Biochemist: The target is an NlpC/P60 family protein from Paenibacillus sp. NEAU-GSW1.

Target sequence: MNYGKHFVGLRYRKHPPQRAMDCSSFVQSVYAKYGISLPRTAIEQSLFGSFVPKNDLRIGDLLFFYVPGKYPFKDIVGHVAIYAGNQTFIHCVAPYKVVITKMSKPYWKKTYLFSKRISALRANRY

Starting nanobody, numbered sequentially along the chain: QVQLQESGGGLVQPGGSLRLSCAASGTISSLRVAGWYRQAPGKERELVASITGRGRTKYAESVEGRFTISRDNVKNTLYLQMNSLKPEDTAMYYCRDFITESWGQGTQVTVSS

Folding the sequences together gives this model.
């Protein structure tokens, strides 16, 4: 099955997933629909998958960001989003609030850390 | 939820050394971003040292060069090596997991002659 096909149409502006309480629970809920079980927190999710260069992003890839002031270090993952194509990503920013954001928006450009691509084979073996 | 248990505190003379341990049980994120705090009588709890699971560290200025934080990823155990101890280091020392916001019960360190 094509990895990218699993995540086409992951726009939940009107009807967000029931588990969209925070960024990582949203990602967890989305991936669960395709049989991929991800851990609860953004930091744990960032340990899965293969690194993806910014210029090779595909719909469904995970984007990881730091959140200023959340941890003692500025490079610790504090937020996770799903690449939605066209240099945009979809993410939960508050309970039941899922939005699409441009990667070029200054806050998100500054706080970007890295991206990961998750596959069913790696999720099953981890 | 992460459960944290500190050990290794005790009474030591000025200039002495102690090694604190904090054992964690729970998820794979246990102590991935963690630290040691201390609280002296009548004072507020203060951050002493922090570490990531990949080994990056940060220290309070008052302990720089004397204390070393480390983590054993296999045992899910956080350590604080305390050298050249001073009476001012006397405090209850607490382990914290920043991700789960969990605290341990504390272990007492007393530095006196």

Structural biologist: The structures, and every verdict on whether binding improves, worsens or holds, are computed rather than measured.

Biochemist: What does F98V do in the nanobody's CDR3?

Structural biologist: It is expected to hurt. Phe98 rests against the target's Tyr71 and Pro72, and with valine there is no reliable model of the complex. Aromatic rings pair well with both tyrosine and proline, and a short aliphatic side chain probably makes a poor replacement. The starting design remains our template.

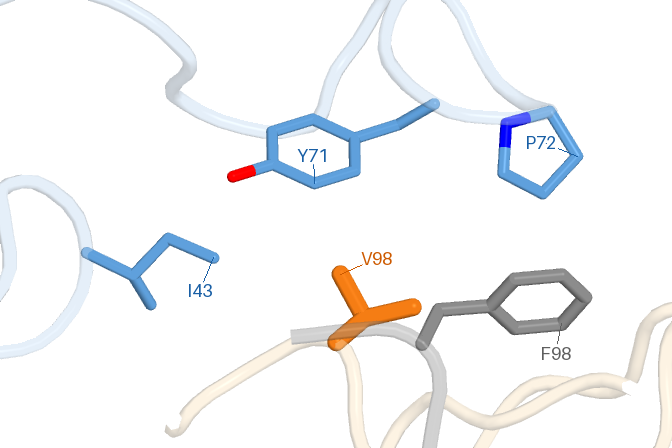
F98V near target Ile43, Tyr71 and Pro72, with the old side chain in gray, the new one in orange and the target's residues in blue. Each close-up shows one of several predicted models, with close polar atoms joined by dashes; the text follows the consensus of the predictions, so the two can differ.

Biochemist: And V33H, in CDR1?

Structural biologist: That one is expected to help. Val33 touches target Pro72 and Ile76, whereas histidine keeps only Ile76. The pose shifts, however: the binder's Leu47 and Lys58 now pack against Pro72, and its Ile99 gains a backbone hydrogen bond to target Thr41. The benefit may come from this reseating. The variant becomes the template.

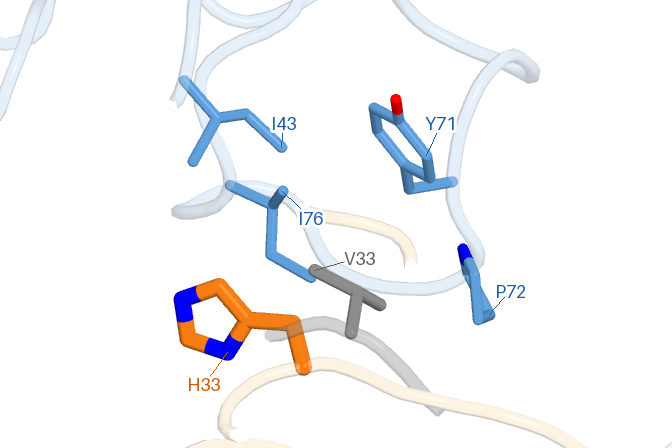
V33H with target Ile43, Tyr71, Pro72 and Ile76.

Biochemist: How does T100L fare in CDR3?

Structural biologist: It is expected to hurt badly. Thr100 only grazes the target's Thr41 and Glu44, yet the leucine variant cannot be placed with confidence. Such light contacts do not explain the loss, though a larger, greasier side chain may suit this polar edge poorly. Threonine stays.

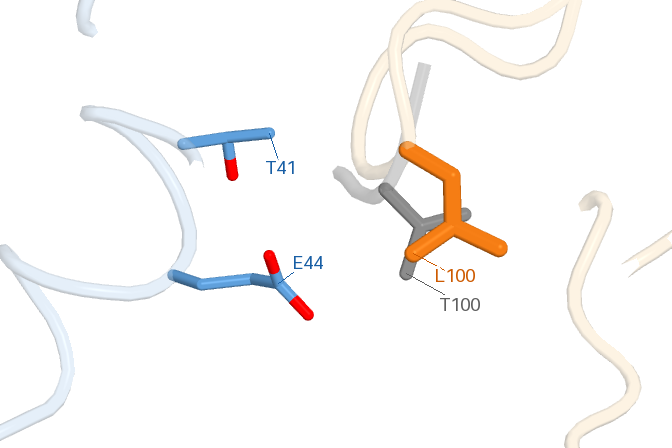
T100L beside target Thr41 and Glu44.

Biochemist: What about T52A, in CDR2?

Structural biologist: We expect it to help, and it joins the template. Threonine and alanine both lie against target Phe73, so no new contact accounts for the gain. Perhaps a lone methyl group lets the ring settle more comfortably than a branched side chain does.

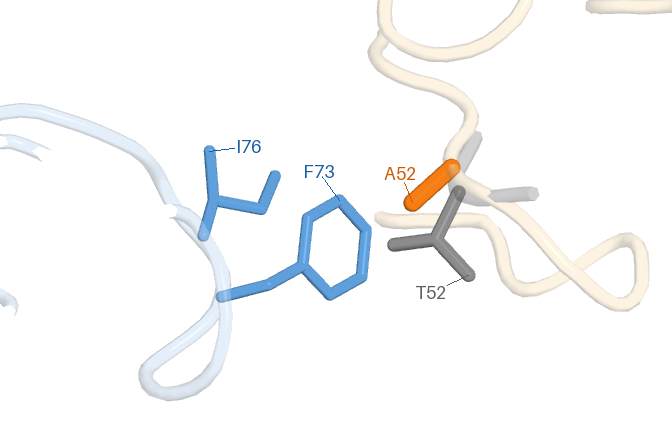
T52A with target Phe73 and Ile76.

Biochemist: What happens with K58R, also in CDR2?

Structural biologist: It is expected to hurt a great deal. Lys58 hydrogen-bonds to the backbone of target Pro72 and lies along Pro72 and Phe73. Arginine keeps the charge, but gives no dependable pose. Its broad guanidinium group may be hard to accommodate against this loop, and the template is unchanged.

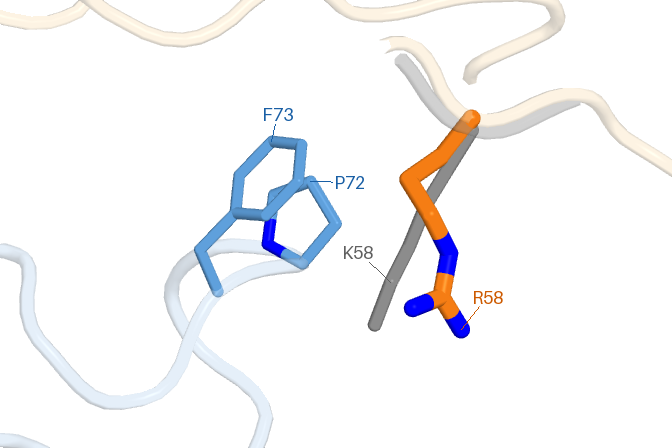
K58R, laid onto the earlier design's pose, with target Pro72 and Phe73.

Biochemist: Back in CDR3, what does E101H do?

Structural biologist: Here the expectation is that it hurts severely. Glu101 packs against target Thr41, forms a salt bridge with Lys70 and hydrogen-bonds to Tyr71. With histidine, the binding mode becomes uncertain. A mostly neutral ring probably cannot stand in for a flexible, charged carboxylate, so we keep glutamate.

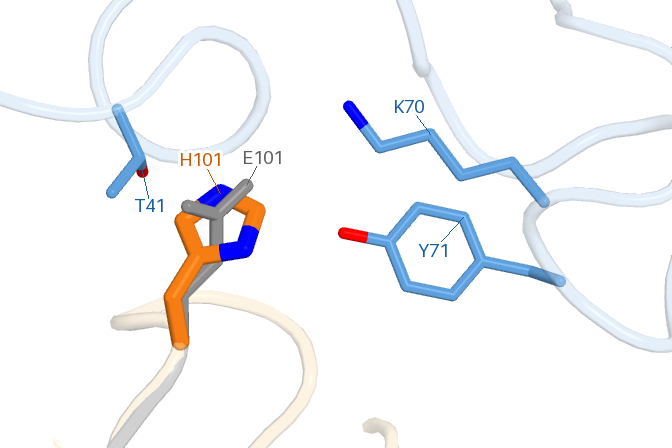
E101H, overlaid on the earlier design's pose, with target Thr41, Lys70 and Tyr71.

Biochemist: And E101F at the same position?

Structural biologist: This is also expected to hurt heavily, again without a trustworthy pose. Phenylalanine has neither a charge for the target's Lys70 nor a hydrogen-bonding group for Tyr71. Both results suggest that this spot prefers an acidic side chain to a ring, and Glu101 stays.

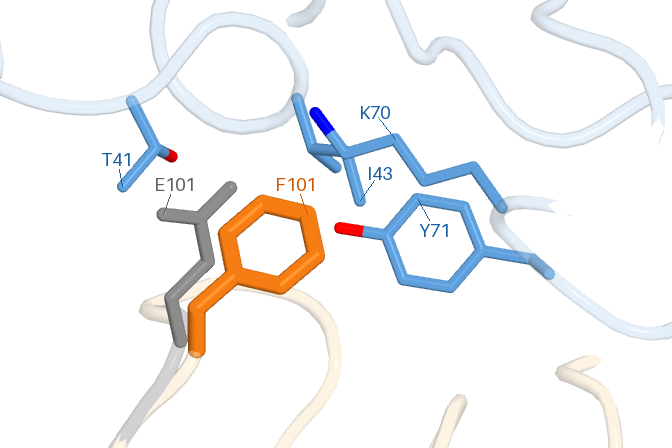
E101F, placed on the earlier design's pose, with target Thr41, Ile43, Lys70 and Tyr71.

Biochemist: How does R56Q+I99Y do, spanning CDR2 and CDR3?

Structural biologist: The pair is expected to hurt greatly. In the template, Arg56 leans on target Phe73 and forms a salt bridge with Asp75, while Ile99 packs against Ile43 and hydrogen-bonds through its backbone to Thr41. The variant yields no convincing complex. Glutamine gives up the charge and tyrosine adds bulk, but either could be responsible. Neither is kept.

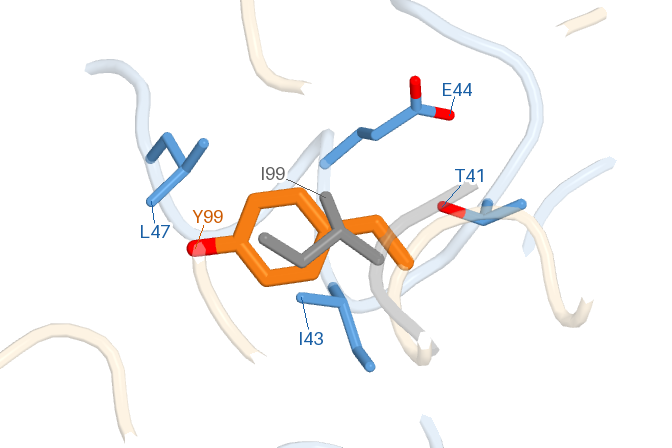
I99Y with the target's Thr41, Ile43, Glu44 and Leu47.

Biochemist: What about S50G+K58S, both in CDR2?

Structural biologist: Together they are expected to help, and both enter the template. Position 50 only brushes target Pro72 and Phe73, as either serine or glycine. Ser58 still packs against those residues, although lysine's hydrogen bond to the Pro72 backbone is gone. Smaller side chains may give the target's loop more room, but we cannot credit either substitution alone.

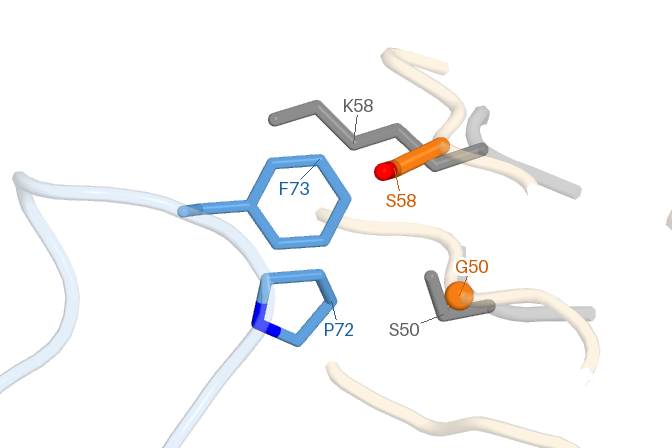
K58S and S50G with target Pro72 and Phe73.

Biochemist: What does F98V do on this template?

Structural biologist: It is expected to hurt, this time by a wide margin. Valine retains target Tyr71 and Pro72 and reaches Ile76, but the surroundings rearrange. The binder's Tyr37 and Ser58 gain hydrogen bonds to the backbones of target Lys70 and Pro72, respectively, and its Arg96 meets Tyr71.

Meanwhile, Ser58 stops packing on Pro72, Ile99 loses its bond to Thr41, and Glu101 loses its salt bridge with Lys70. The new contacts evidently do not compensate, which suggests that an aromatic ring here helps seat the whole interface. Phe98 remains.

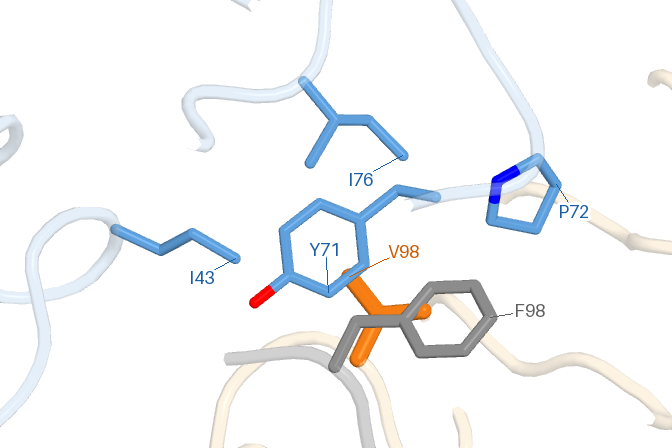
F98V among target Ile43, Tyr71, Pro72 and Ile76.

Biochemist: And R56I, in CDR2?

Structural biologist: We expect that to hurt sharply. Isoleucine preserves the packing against target Phe73 but cannot form the salt bridge with Asp75. Hydrophobic contact alone seems insufficient, and the positive charge probably matters. That also fits the earlier variant containing glutamine here. Arg56 is retained.

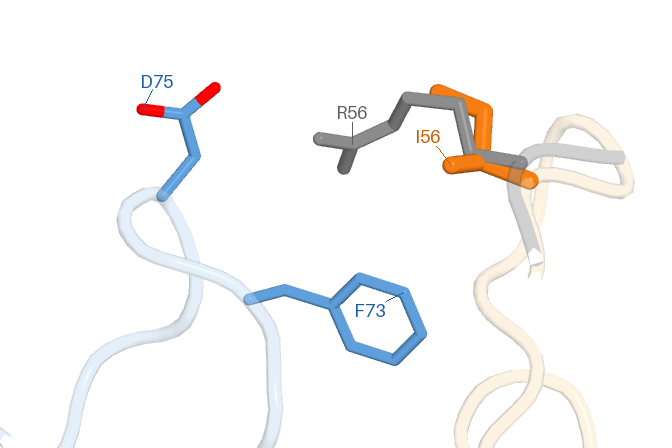
R56I with target Phe73 and Asp75.

Biochemist: How about H33V+E101G, in CDR1 and CDR3?

Structural biologist: The combination is expected to hurt considerably, so the template stands. Valine touches target Ile76 just as histidine does. Glycine at 101 hardly reaches Thr41 and loses the interactions with Lys70 and Tyr71. That loss looks costly, but the variant also reverses a favorable substitution at 33, so the blame cannot be apportioned.

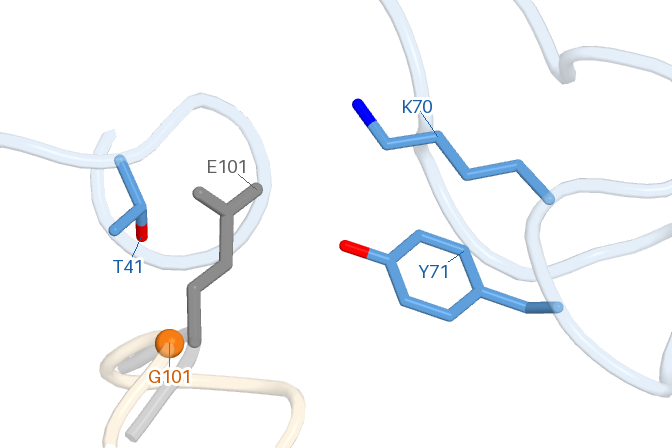
E101G with target Thr41, Lys70 and Tyr71.

Biochemist: What does G50Y do in CDR2?

Structural biologist: It is expected to hurt markedly. Gly50 makes only glancing contact with target Pro72 and Phe73, and tyrosine leaves no credible pose. A lightly touching position need not have room to spare: the large ring probably takes space that the target's loop needs. Glycine stays.

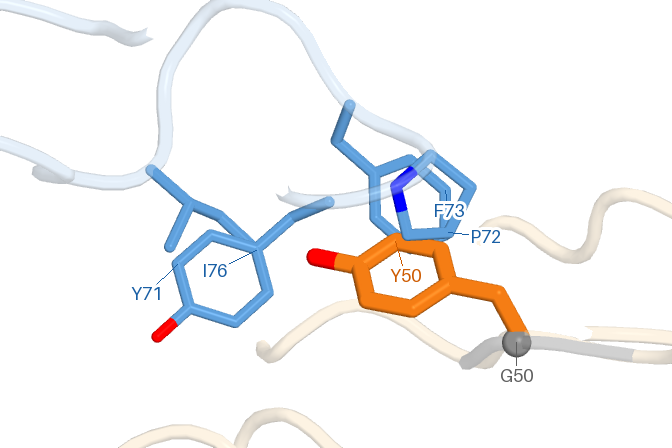
G50Y, superimposed on the earlier design's pose, with target Tyr71, Pro72, Phe73 and Ile76.

Biochemist: And S58D, nearby?

Structural biologist: Aspartate is expected to hurt. It packs against target Pro72 and Phe73 as serine does, so the contacts alone do not explain the difference. A carboxylate may pay to shed water beside these nonpolar rings, with no positive partner to offset the cost. We keep Ser58.

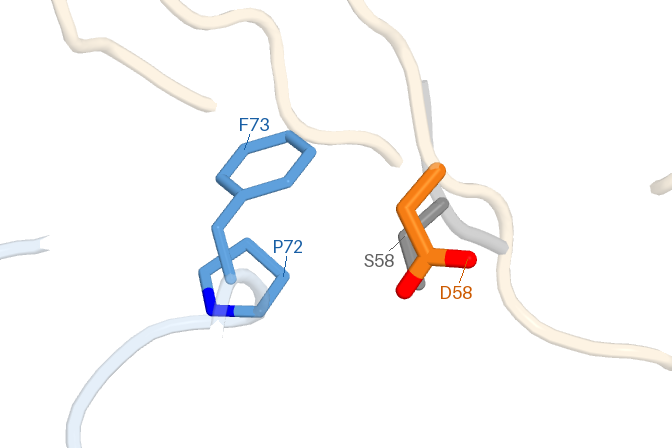
S58D against target Pro72 and Phe73.

Biochemist: What happens with F98W, in CDR3?

Structural biologist: This substitution is expected to help. Tryptophan keeps phenylalanine's contacts with target Tyr71 and Pro72 and extends to Phe73 and Ile76. The binder's Glu101 loses its salt bridge with Lys70, but the broader packing of the indole apparently outweighs that. This variant is the new template.

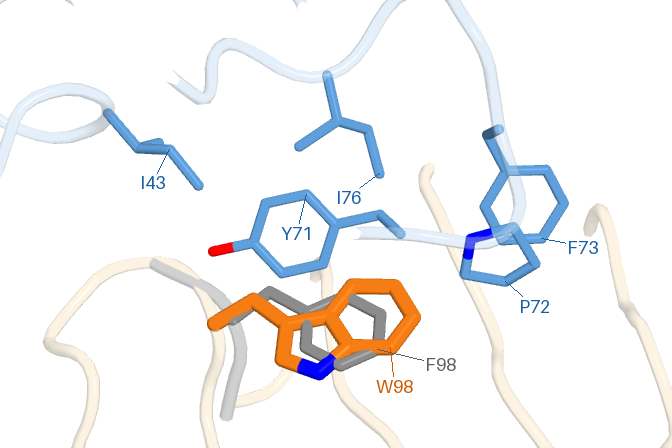
F98W with target Ile43, Tyr71, Pro72, Phe73 and Ile76.

Biochemist: How does A52V fare in CDR2?

Structural biologist: It is expected to hurt. Valine adds target Ile76 to alanine's contact with Phe73, but the binder's Trp98 loses its own contact with Ile76. Valine and threonine both branch at the beta carbon and both rank below alanine, suggesting that space is tight here. Ala52 stays.

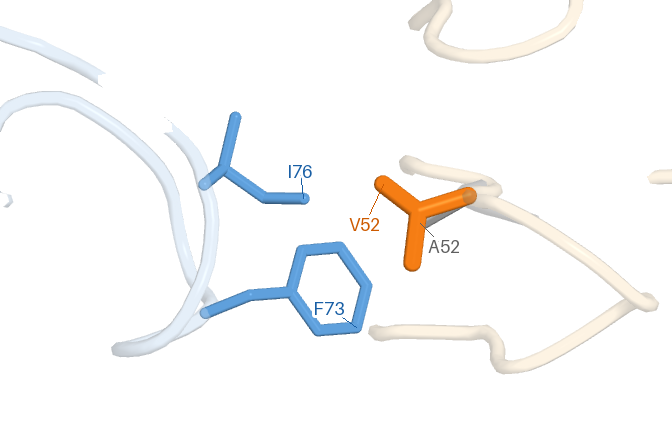
A52V beside target Phe73 and Ile76.

Biochemist: Which design comes out best overall?

Structural biologist: The one carrying V33H+S50G+T52A+K58S+F98W. It is predicted to bind far better than the starting nanobody, and its interface is modelled with confidence.

Final sequence: QVQLQESGGGLVQPGGSLRLSCAASGTISSLRHAGWYRQAPGKERELVAGIAGRGRTSYAESVEGRFTISRDNVKNTLYLQMNSLKPEDTAMYYCRDWITESWGQGTQVTVSS

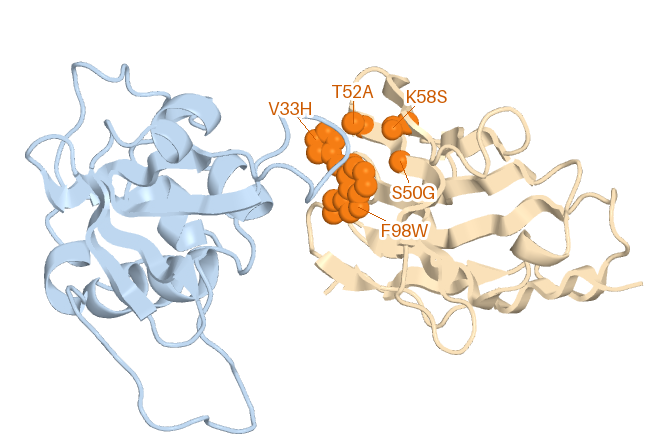
The whole final complex, with the target in pale blue, the binder in pale orange and the side chains that differ from the start as orange spheres.

Biochemist: So what does this target want from a binder?

Structural biologist: The predictions favor a close fit around the target loop bearing Tyr71, Pro72, Phe73 and Ile76. A large aromatic at binder position 98, best of those tried being tryptophan, spans that patch. His33 meets Ile76, and the framework's Leu47 supports Pro72. CDR2 does best with small, uncharged residues facing the loop, namely Gly50, Ala52 and Ser58, although the glycine and serine were introduced together.

Around that core, they favor Arg56, which pairs with target Asp75 and leans on Phe73. On the other side, Ile99 contacts target Ile43 and bonds through its backbone to Thr41, though it was never changed alone. Glutamate is preferred at 101, against Thr41, even though its salt bridge with Lys70 is absent from the best design.

The predictions argue against valine at 98, a bulky ring at 50, branching at 52, arginine or aspartate at 58, loss of the charge at 56, leucine at 100 and rings at 101.